# Designing a nanobody against a Marinicella DUF3240 domain-containing protein

Target sequence: MNDPQLLTIIIPLSMKNTLVDVLMAYQDISGFTMTKVAGFSRRHSQYNIKEQVAGYQNFFRIEVALSRVQVKPLLQHLCQFKDRFPLRYWLLPLTDTGVIDPDSDCQAMDQDLPQSEDHHITKDSN

Starting nanobody, numbered sequentially like the target: QVQLVESGGGLVQVGGSLRLSCVVSGSVSTLPMLGWYRQAPGKRREMVADITSDGNIRYAGSVKGRFTISRDNAKKTSYLQMNNVKPEDTGVYYCRLYFSQSYWGQGTQVTVSS

Backbone model:
């Protein structure tokens, strides 16, 4: 994955299943994770009565690891919901990302790291 | 392949009722959000109602209290119950599925006569 990014999306609880279903159908990402979070938003029109009393509301935070060039197409795809609910997002660059599975060559993984003259790993044989 | 087919349009008297149906077929595993739009001659297509897979419903102000949107996931069908119809409800009604992309039906004509 070239120029990897972490796209974080914050959505209301009322739209959780909808956005999950849309992302599951989106073919250009490998997957996503989600976490229920509590937070404050100045957009009080989204608050129910329980949240108005508590002074904060529950959201879902959805995280997608993707390449920089994949970000704009995904955001444009999510724009179909712009009139339905606000979609807060941010990007964080990732140093690296990957999958460890039965097909992984774990002995070759140090060859894929950014080049470093000081990062030689010396080990005794197991 | 995803396909949407509307039905139930036709002529209805002012103050009357009509029920539109939209059947979704093809390679869909879920129905994330279903919507109804309408377009009168010479006007832009406008949202009428939508319903999410969470059951959250939104109506245009002009139809709130008169129209009811619903869905039947087992039948992959969206319904628009139109009550107390007015002349301004005349137009072509389109269903929309928000899935891997937006899919639209061919439209069904609703004509409100006095």
């Amino acid at each position: 994955m070239n120029d990897p990014q972490l796209l974080t999306i914050i959505i209301p609880l009322s739209m959780k299943n909808t956005l999950v279903d849309v992302l599951m159908a989106y073919q250009d990402i490998s997957g996503f994770t989600m976490t229920k979070v509590a937070g404050f938003s100045r957009r009080h029109s989204q608050y129910n009565i329980k949240e108005q009393v508590a002074g904060y509301q529950n959201f879902f935070r959805i995280e997608v690891a993707l390449s920089r060039v994949q970000v704009k197409p995904l955001l444009q795809h999510l724009c179909q919901f712009k009139d339905r609910f606000p979609l807060r997002y941010w990007l964080l660059p990732l140093t690296d990302t990957g999958v460890i599975d039965p097909d992984s060559d774990c002995q070759a993984m140090d060859q894929d790291l950014p080049q470093s003259e000081d990062h030689h790993i010396t080990k005794d044989s197991n | 392949q995803v396909q949407l087919v509307e039905s139930g349009g036709g002529l209805v008297q002012v103050g009357g009722s009509l029920r539109l149906s939209c059947v979704v077929s093809g390679s869909v595993s879920t129905l994330p959000m279903l919507g109804w739009y309408r377009q009168a001659p010479g006007k832009r297509r406008e949202m009428v109602a939508d319903i999410t897979s969470d059951g959250n419903i939104r109506y245009a102000g002009s139809v709130k209290g008169r129209f009811t949107i619903s869905r039947d996931n087992a039948k992959k069908t969206s319904y628009l119950q139109m009550n107390n119809v007015k002349p301004e409800d005349t137009g072509v009604y389109y269903c929309r599925l928000y899935f891997s992309q937006s899919y639209w039906g061919q439209g069904t004509q609703v004509t409100v006569s006095s």

All structures and binding outcomes here are computed predictions, and none has been measured.

## R58D and S100P

Q: How would you characterise binding after R58D and S100P, with the starting design as the reference?

A: Predicted binding is greatly impaired. In the reference, R58 in the binder's CDR2 packs against target R84, despite their shared positive charge, and hydrogen-bonds to the backbone of target D83. The backbone of S100, in CDR3, hydrogen-bonds to target H77. Aspartate reverses the charge and proline constrains the loop, but the variant has no reliable placement to show which matters.

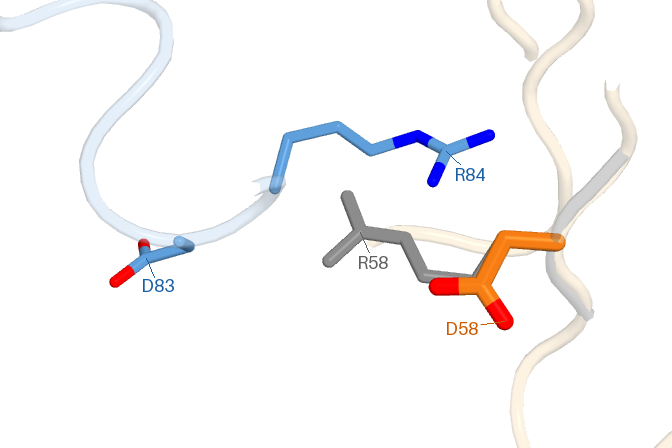
R58D near target D83 and R84, overlaid on the reference pose, with the old side chain gray, the new one orange and target residues blue. In every panel, a dashed line is a polar contact in that particular model; only those that persist from model to model count as bonds in the text.

## R58N and S102N

Q: Do R58N and S102N hurt binding?

A: No, they are predicted to help, and this variant becomes the reference. Binder N58 gives up the bond to target D83 but still packs against target R84, plausibly with less repulsion. In CDR3, N102 loses serine's hydrogen bond to target Q80.

Elsewhere, binder P32 and M33 gain packing against target T18, and framework Y37 hydrogen-bonds to target D83. Binder T30 and S53 loosen their hold on target D21, and binder D54 loses its bond to the backbone of target N17. Neither replacement can be credited alone.

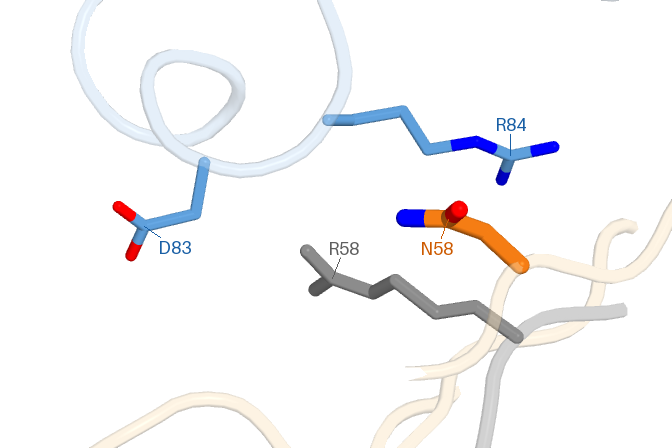
R58N beside target D83 and R84.

## N58I and S100Y

Q: How do N58I and S100Y change affinity?

A: They probably lower it sharply, and no convincing complex is predicted. Isoleucine puts a branched hydrocarbon where binder N58 meets charged target R84. Binder S100 now only grazes target A25 and H77, and a tyrosine ring may be too large there.

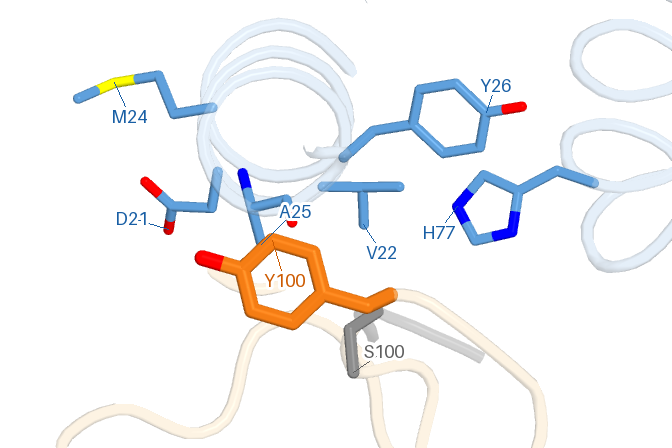
S100Y overlaid on the reference pose, near target residues including A25, Y26 and H77.

## N58Y and F99E

Q: Can you tell how binding shifts, if at all, with N58Y and F99E?

A: It is predicted to shift far downward, leaving the pose uncertain. F99, in the binder's CDR3, packs against target A25 while its backbone hydrogen-bonds to target H77 and Q80. Glutamate puts a charge on that nonpolar contact, and tyrosine at binder position 58 adds bulk beside target R84. Either could be costly.

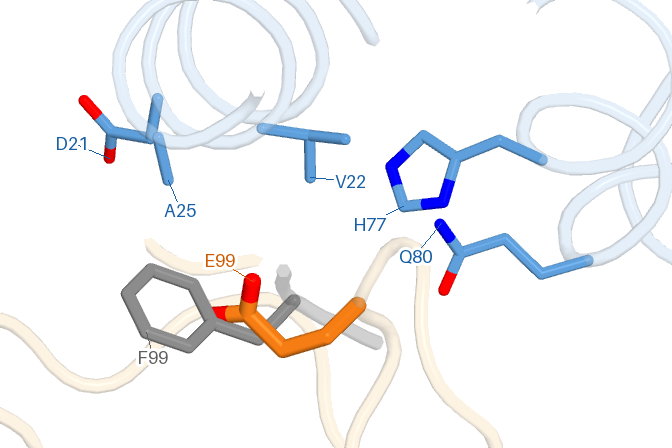
F99E overlaid on the reference pose, near target V22, A25, H77 and Q80.

## F99D and S100R

Q: What is the binding outcome of F99D and S100R?

A: Modelled binding is severely impaired, with no dependable pose. The binder again loses the ring that rests on target A25, while a long, charged arginine replaces the small serine near target H77. This patch may prefer nonpolar contact, although neither replacement is tested alone.

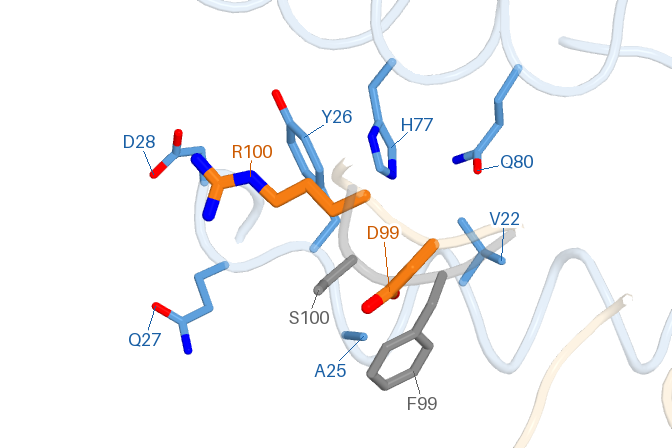
F99D and S100R overlaid on the reference pose, near target A25, Y26, H77 and Q80.

## D54G and I57T

Q: Do D54G and I57T hurt binding?

A: Yes, badly, according to the prediction, which cannot settle on a pose. Both positions lie in the binder's CDR2. Glycine removes the D54 side chain, a hydrogen-bond partner for target N17, and may loosen the loop. I57 only brushes target R84, so any effect of threonine could be indirect.

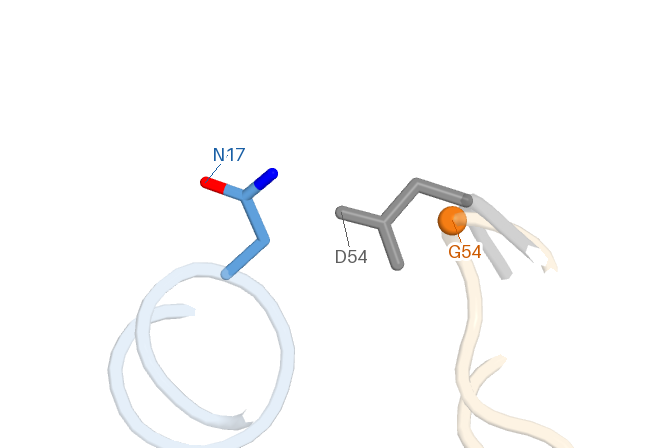
D54G overlaid on the reference pose, beside target N17.

## N56K and S100I

Q: What do N56K and S100I do to affinity?

A: They are expected to lower it greatly, and the binder finds no reliable position. N56, in its CDR2, packs against target S14 and hydrogen-bonds to target R84. Lysine brings a positive charge toward that arginine, which may repel it. Isoleucine also enlarges binder position 100 near target A25 and H77.

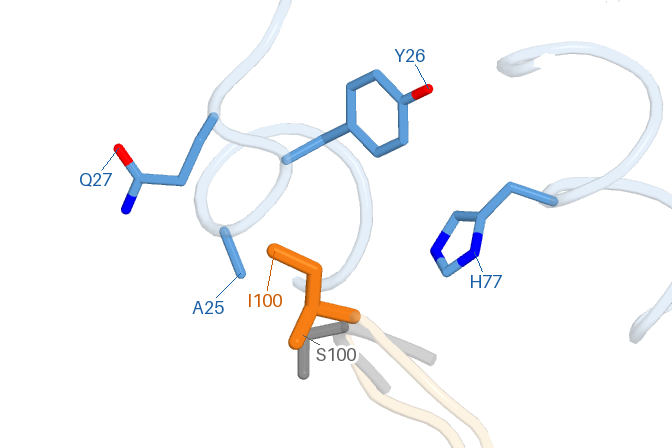
S100I near target A25, Y26, Q27 and H77.

## D54A and R96P

Q: Which way, if any, does binding shift with D54A and R96P?

A: It is predicted to shift downward. Binder A54 still packs against target N17 but loses aspartate's hydrogen bond. In CDR3, R96 packs against target Q80 and bonds to its backbone, whereas proline makes no lasting contact.

The binder also moves. Its P32 leaves target T18 and V22 for A25, its M33 trades packing on target R84 for a backbone bond to target D21, and its T52 meets target N17. These new contacts apparently do not make up for the losses.

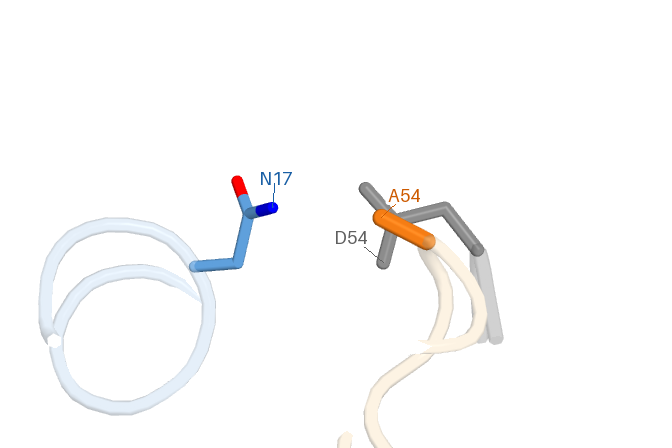
D54A beside target N17, with the reference binder overlaid on the new pose.

## T52K, I57V and Y98T

Q: How would you describe binding after T52K, I57V and Y98T?

A: Predicted binding is much impaired, and the arrangement is unresolved. Y98, in the binder's CDR3, packs against target Q80 and F81, a surface that threonine is probably too short to cover. In CDR2, T52 lightly touches target S14, M15, T18 and R84, where lysine could add crowding and repulsion. I57V trims a residue with little target contact.

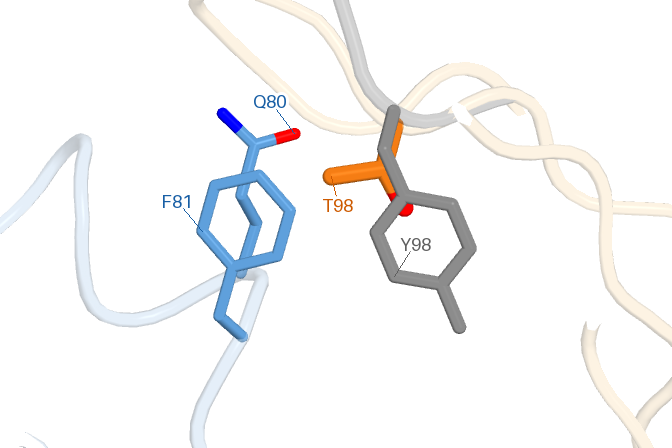
Y98T overlaid on the reference pose, beside target Q80 and F81.

## S53A and N56A

Q: Do S53A and N56A weaken binding?

A: Yes, they are predicted to weaken it. S53, in the binder's CDR2, makes faint contact with target D21, and alanine makes none that persists. Binder A56 only skims target S14 and R84, losing asparagine's packing and hydrogen bond. That looks like the larger loss, though the effects are not separated.

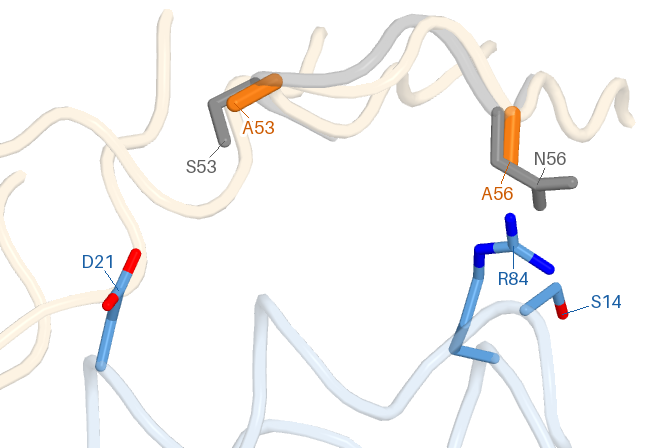
S53A and N56A near target S14, D21 and R84.

## M33L, N58K and S100A

Q: How do M33L, N58K and S100A affect affinity?

A: They probably lower it steeply, with no credible docking predicted. M33, in the binder's CDR1, packs among target M15, T18, F81 and R84, where branched leucine may fit less well than flexible methionine. Lysine at binder position 58 restores a positive charge near target R84, and alanine removes the hydroxyl at binder position 100.

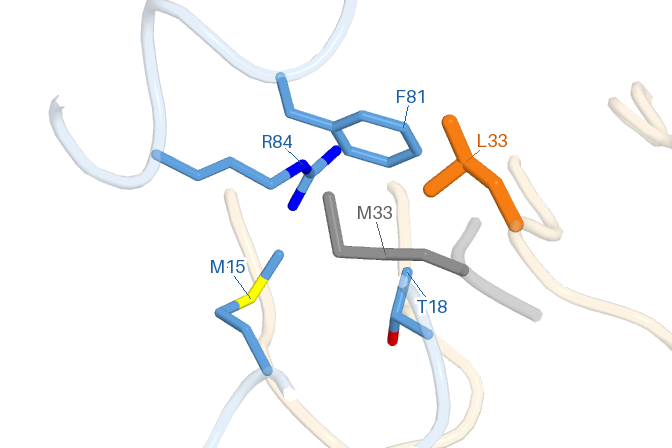
M33L among target M15, T18, F81 and R84.

## N56R, S100R and N102Y

Q: Can you say how binding shifts with N56R, S100R and N102Y?

A: The computed shift is far downward, without a trustworthy pose. Like lysine earlier, arginine at binder position 56 replaces a hydrogen-bond partner of target R84 with a like charge. The other replacements add bulk to CDR3, where binder S100 touches the target only lightly and N102 has no stable contact.

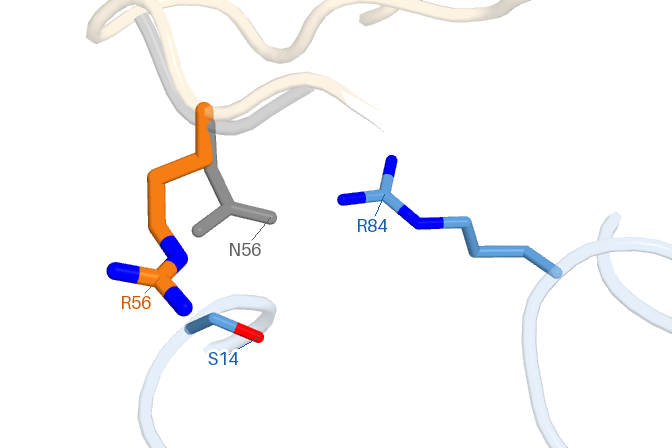
N56R overlaid on the reference pose, near target S14 and R84.

## M33L, N58E and N102S

Q: What binding outcome follows from M33L, N58E and N102S?

A: Binding is predicted to be heavily impaired, and the binder's placement is unclear. Glutamate at binder position 58 could in principle pair with target R84, and S102 restores a starting residue, yet the combination fares poorly. The recurrence of M33L casts suspicion on altered packing near target M15 and F81, without proving it responsible.

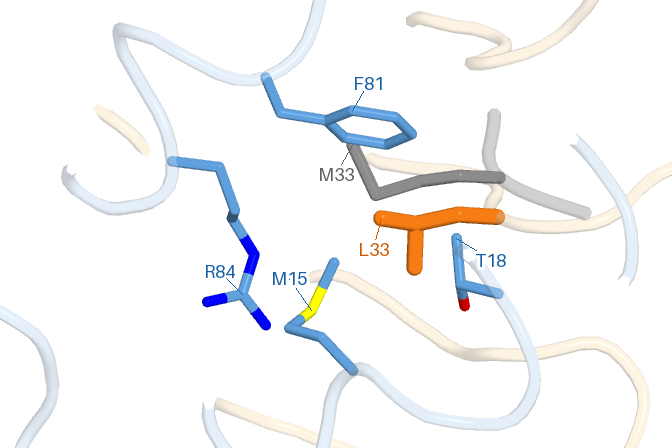
M33L within the site formed by target M15, T18, F81 and R84.

## P32N and I57V

Q: Do P32N and I57V harm binding?

A: Yes, the predicted harm is large, and no firm pose emerges. P32, in the binder's CDR1, packs against helical target residues T18, D21 and V22, and its backbone bonds to that T18. Asparagine may sacrifice both the ring's fit and its rigidity. Binder I57 has little contact to lose, but valine could still affect its loop.

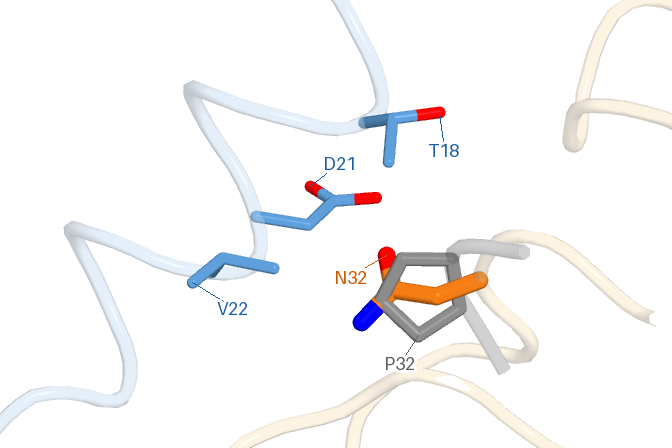
P32N beside target T18, D21 and V22.

## T30I and T52S

Q: How do T30I and T52S alter affinity?

A: They are expected to lower it markedly, leaving no well-defined complex. T30, in the binder's CDR1, just reaches target D21, and binder T52 just reaches target S14, M15, T18 and R84. Isoleucine replaces a hydroxyl with hydrocarbon, and serine drops a methyl group. These faint contacts do not explain so large an effect.

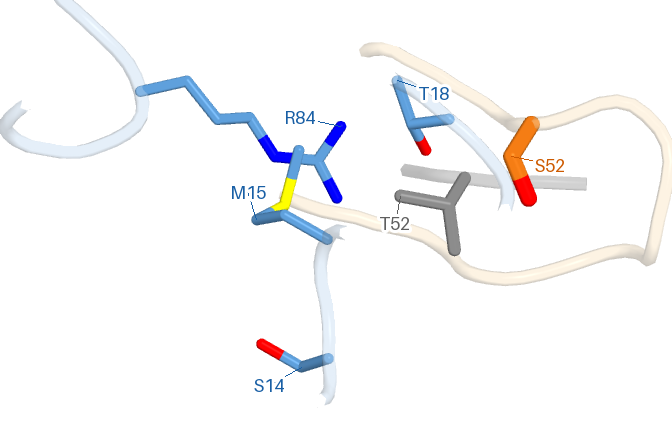
T52S near target S14, M15, T18 and R84.

## S53K and S100T

Q: Does binding shift with S53K and S100T, and in which direction?

A: It is predicted to shift far upward, and this variant becomes the reference. Binder K53 forms a salt bridge with target D21, which serine hardly reaches. Binder T100, like serine, only grazes target A25 and H77, and binder M33 loses its packing against target T18. The new charge pair is the likeliest explanation, although threonine may contribute.

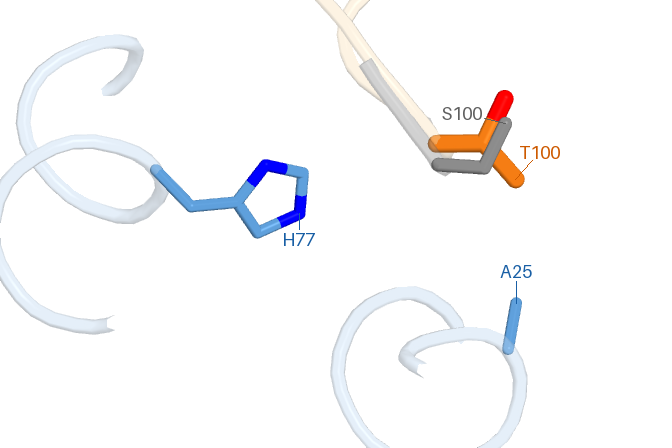
S100T beside target A25 and H77.

## T30I, N56D and N102S

Q: How would you characterise binding after T30I, N56D and N102S?

A: Predicted binding improves, and all three replacements are kept. Binder D56 gives up asparagine's bond to the backbone of target S14, still packs against that residue, and forms a salt bridge with target R84. This attraction fits the poor results of variants with lysine or arginine there.

Binder S102 regains its hydrogen bond to target Q80, and I30 packs against target D21, as T30 does in the reference. Framework M47 gains packing on target D83, while binder F99 loses its backbone bond to target H77. T30I and N102S also appear in variants that fare poorly, so a combination's result is no verdict on each member.

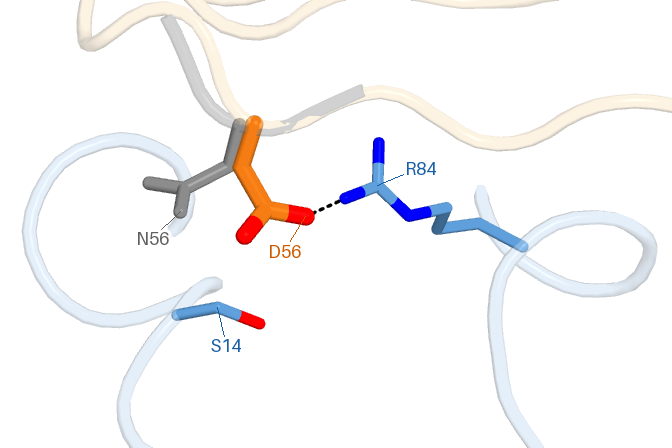
N56D beside target S14 and R84.

## The resulting design

The best design overall carries T30I, S53K, N56D, R58N and S100T, with position 102 back to serine. Its interface is modelled with confidence, and its predicted binding is far better than that of the starting design.

Final sequence: QVQLVESGGGLVQVGGSLRLSCVVSGSVSILPMLGWYRQAPGKRREMVADITKDGDINYAGSVKGRFTISRDNAKKTSYLQMNNVKPEDTGVYYCRLYFTQSYWGQGTQVTVSS

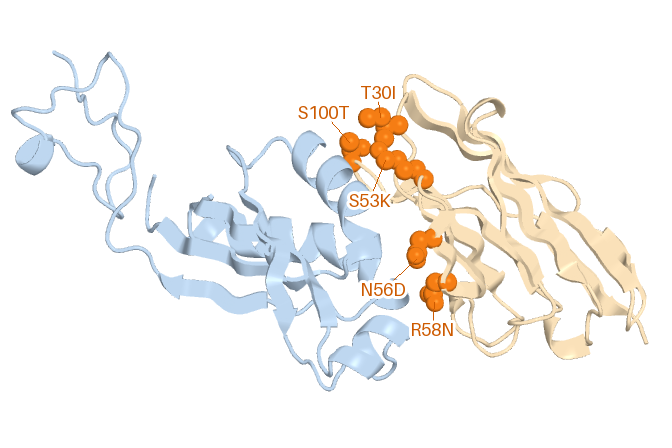
The final complex, with the target pale blue, the binder pale orange and side chains that differ from the start as orange spheres.

## What this target wants from a binder

The predictions favor complementary charges on this helical surface: lysine at binder position 53 for target D21, and aspartates at binder positions 50 and 56 for target R84, with neutral N58 alongside.

They also favor keeping the central packing. Binder P32 sets a rigid ring against target T18, D21 and V22, and flexible M33 meets target M15, F81 and R84. The binder's aromatic Y98 covers target Q80 and F81, and its F99 covers target A25. Around these, hydrogen bonds link binder D54 to target N17, binder Y37 to target D83, and binder R96 and S102 to target Q80. At binder position 100, the favored designs carry serine or threonine.

The predictions argue against positive charge at binder position 56, charge at 99, bulk at 100, and stripping the polar groups from 54 and 56. Variants that alter binder P32, M33, T52, I57, R96 or Y98 also fare poorly. Because every variant combines replacements, these preferences remain inferences.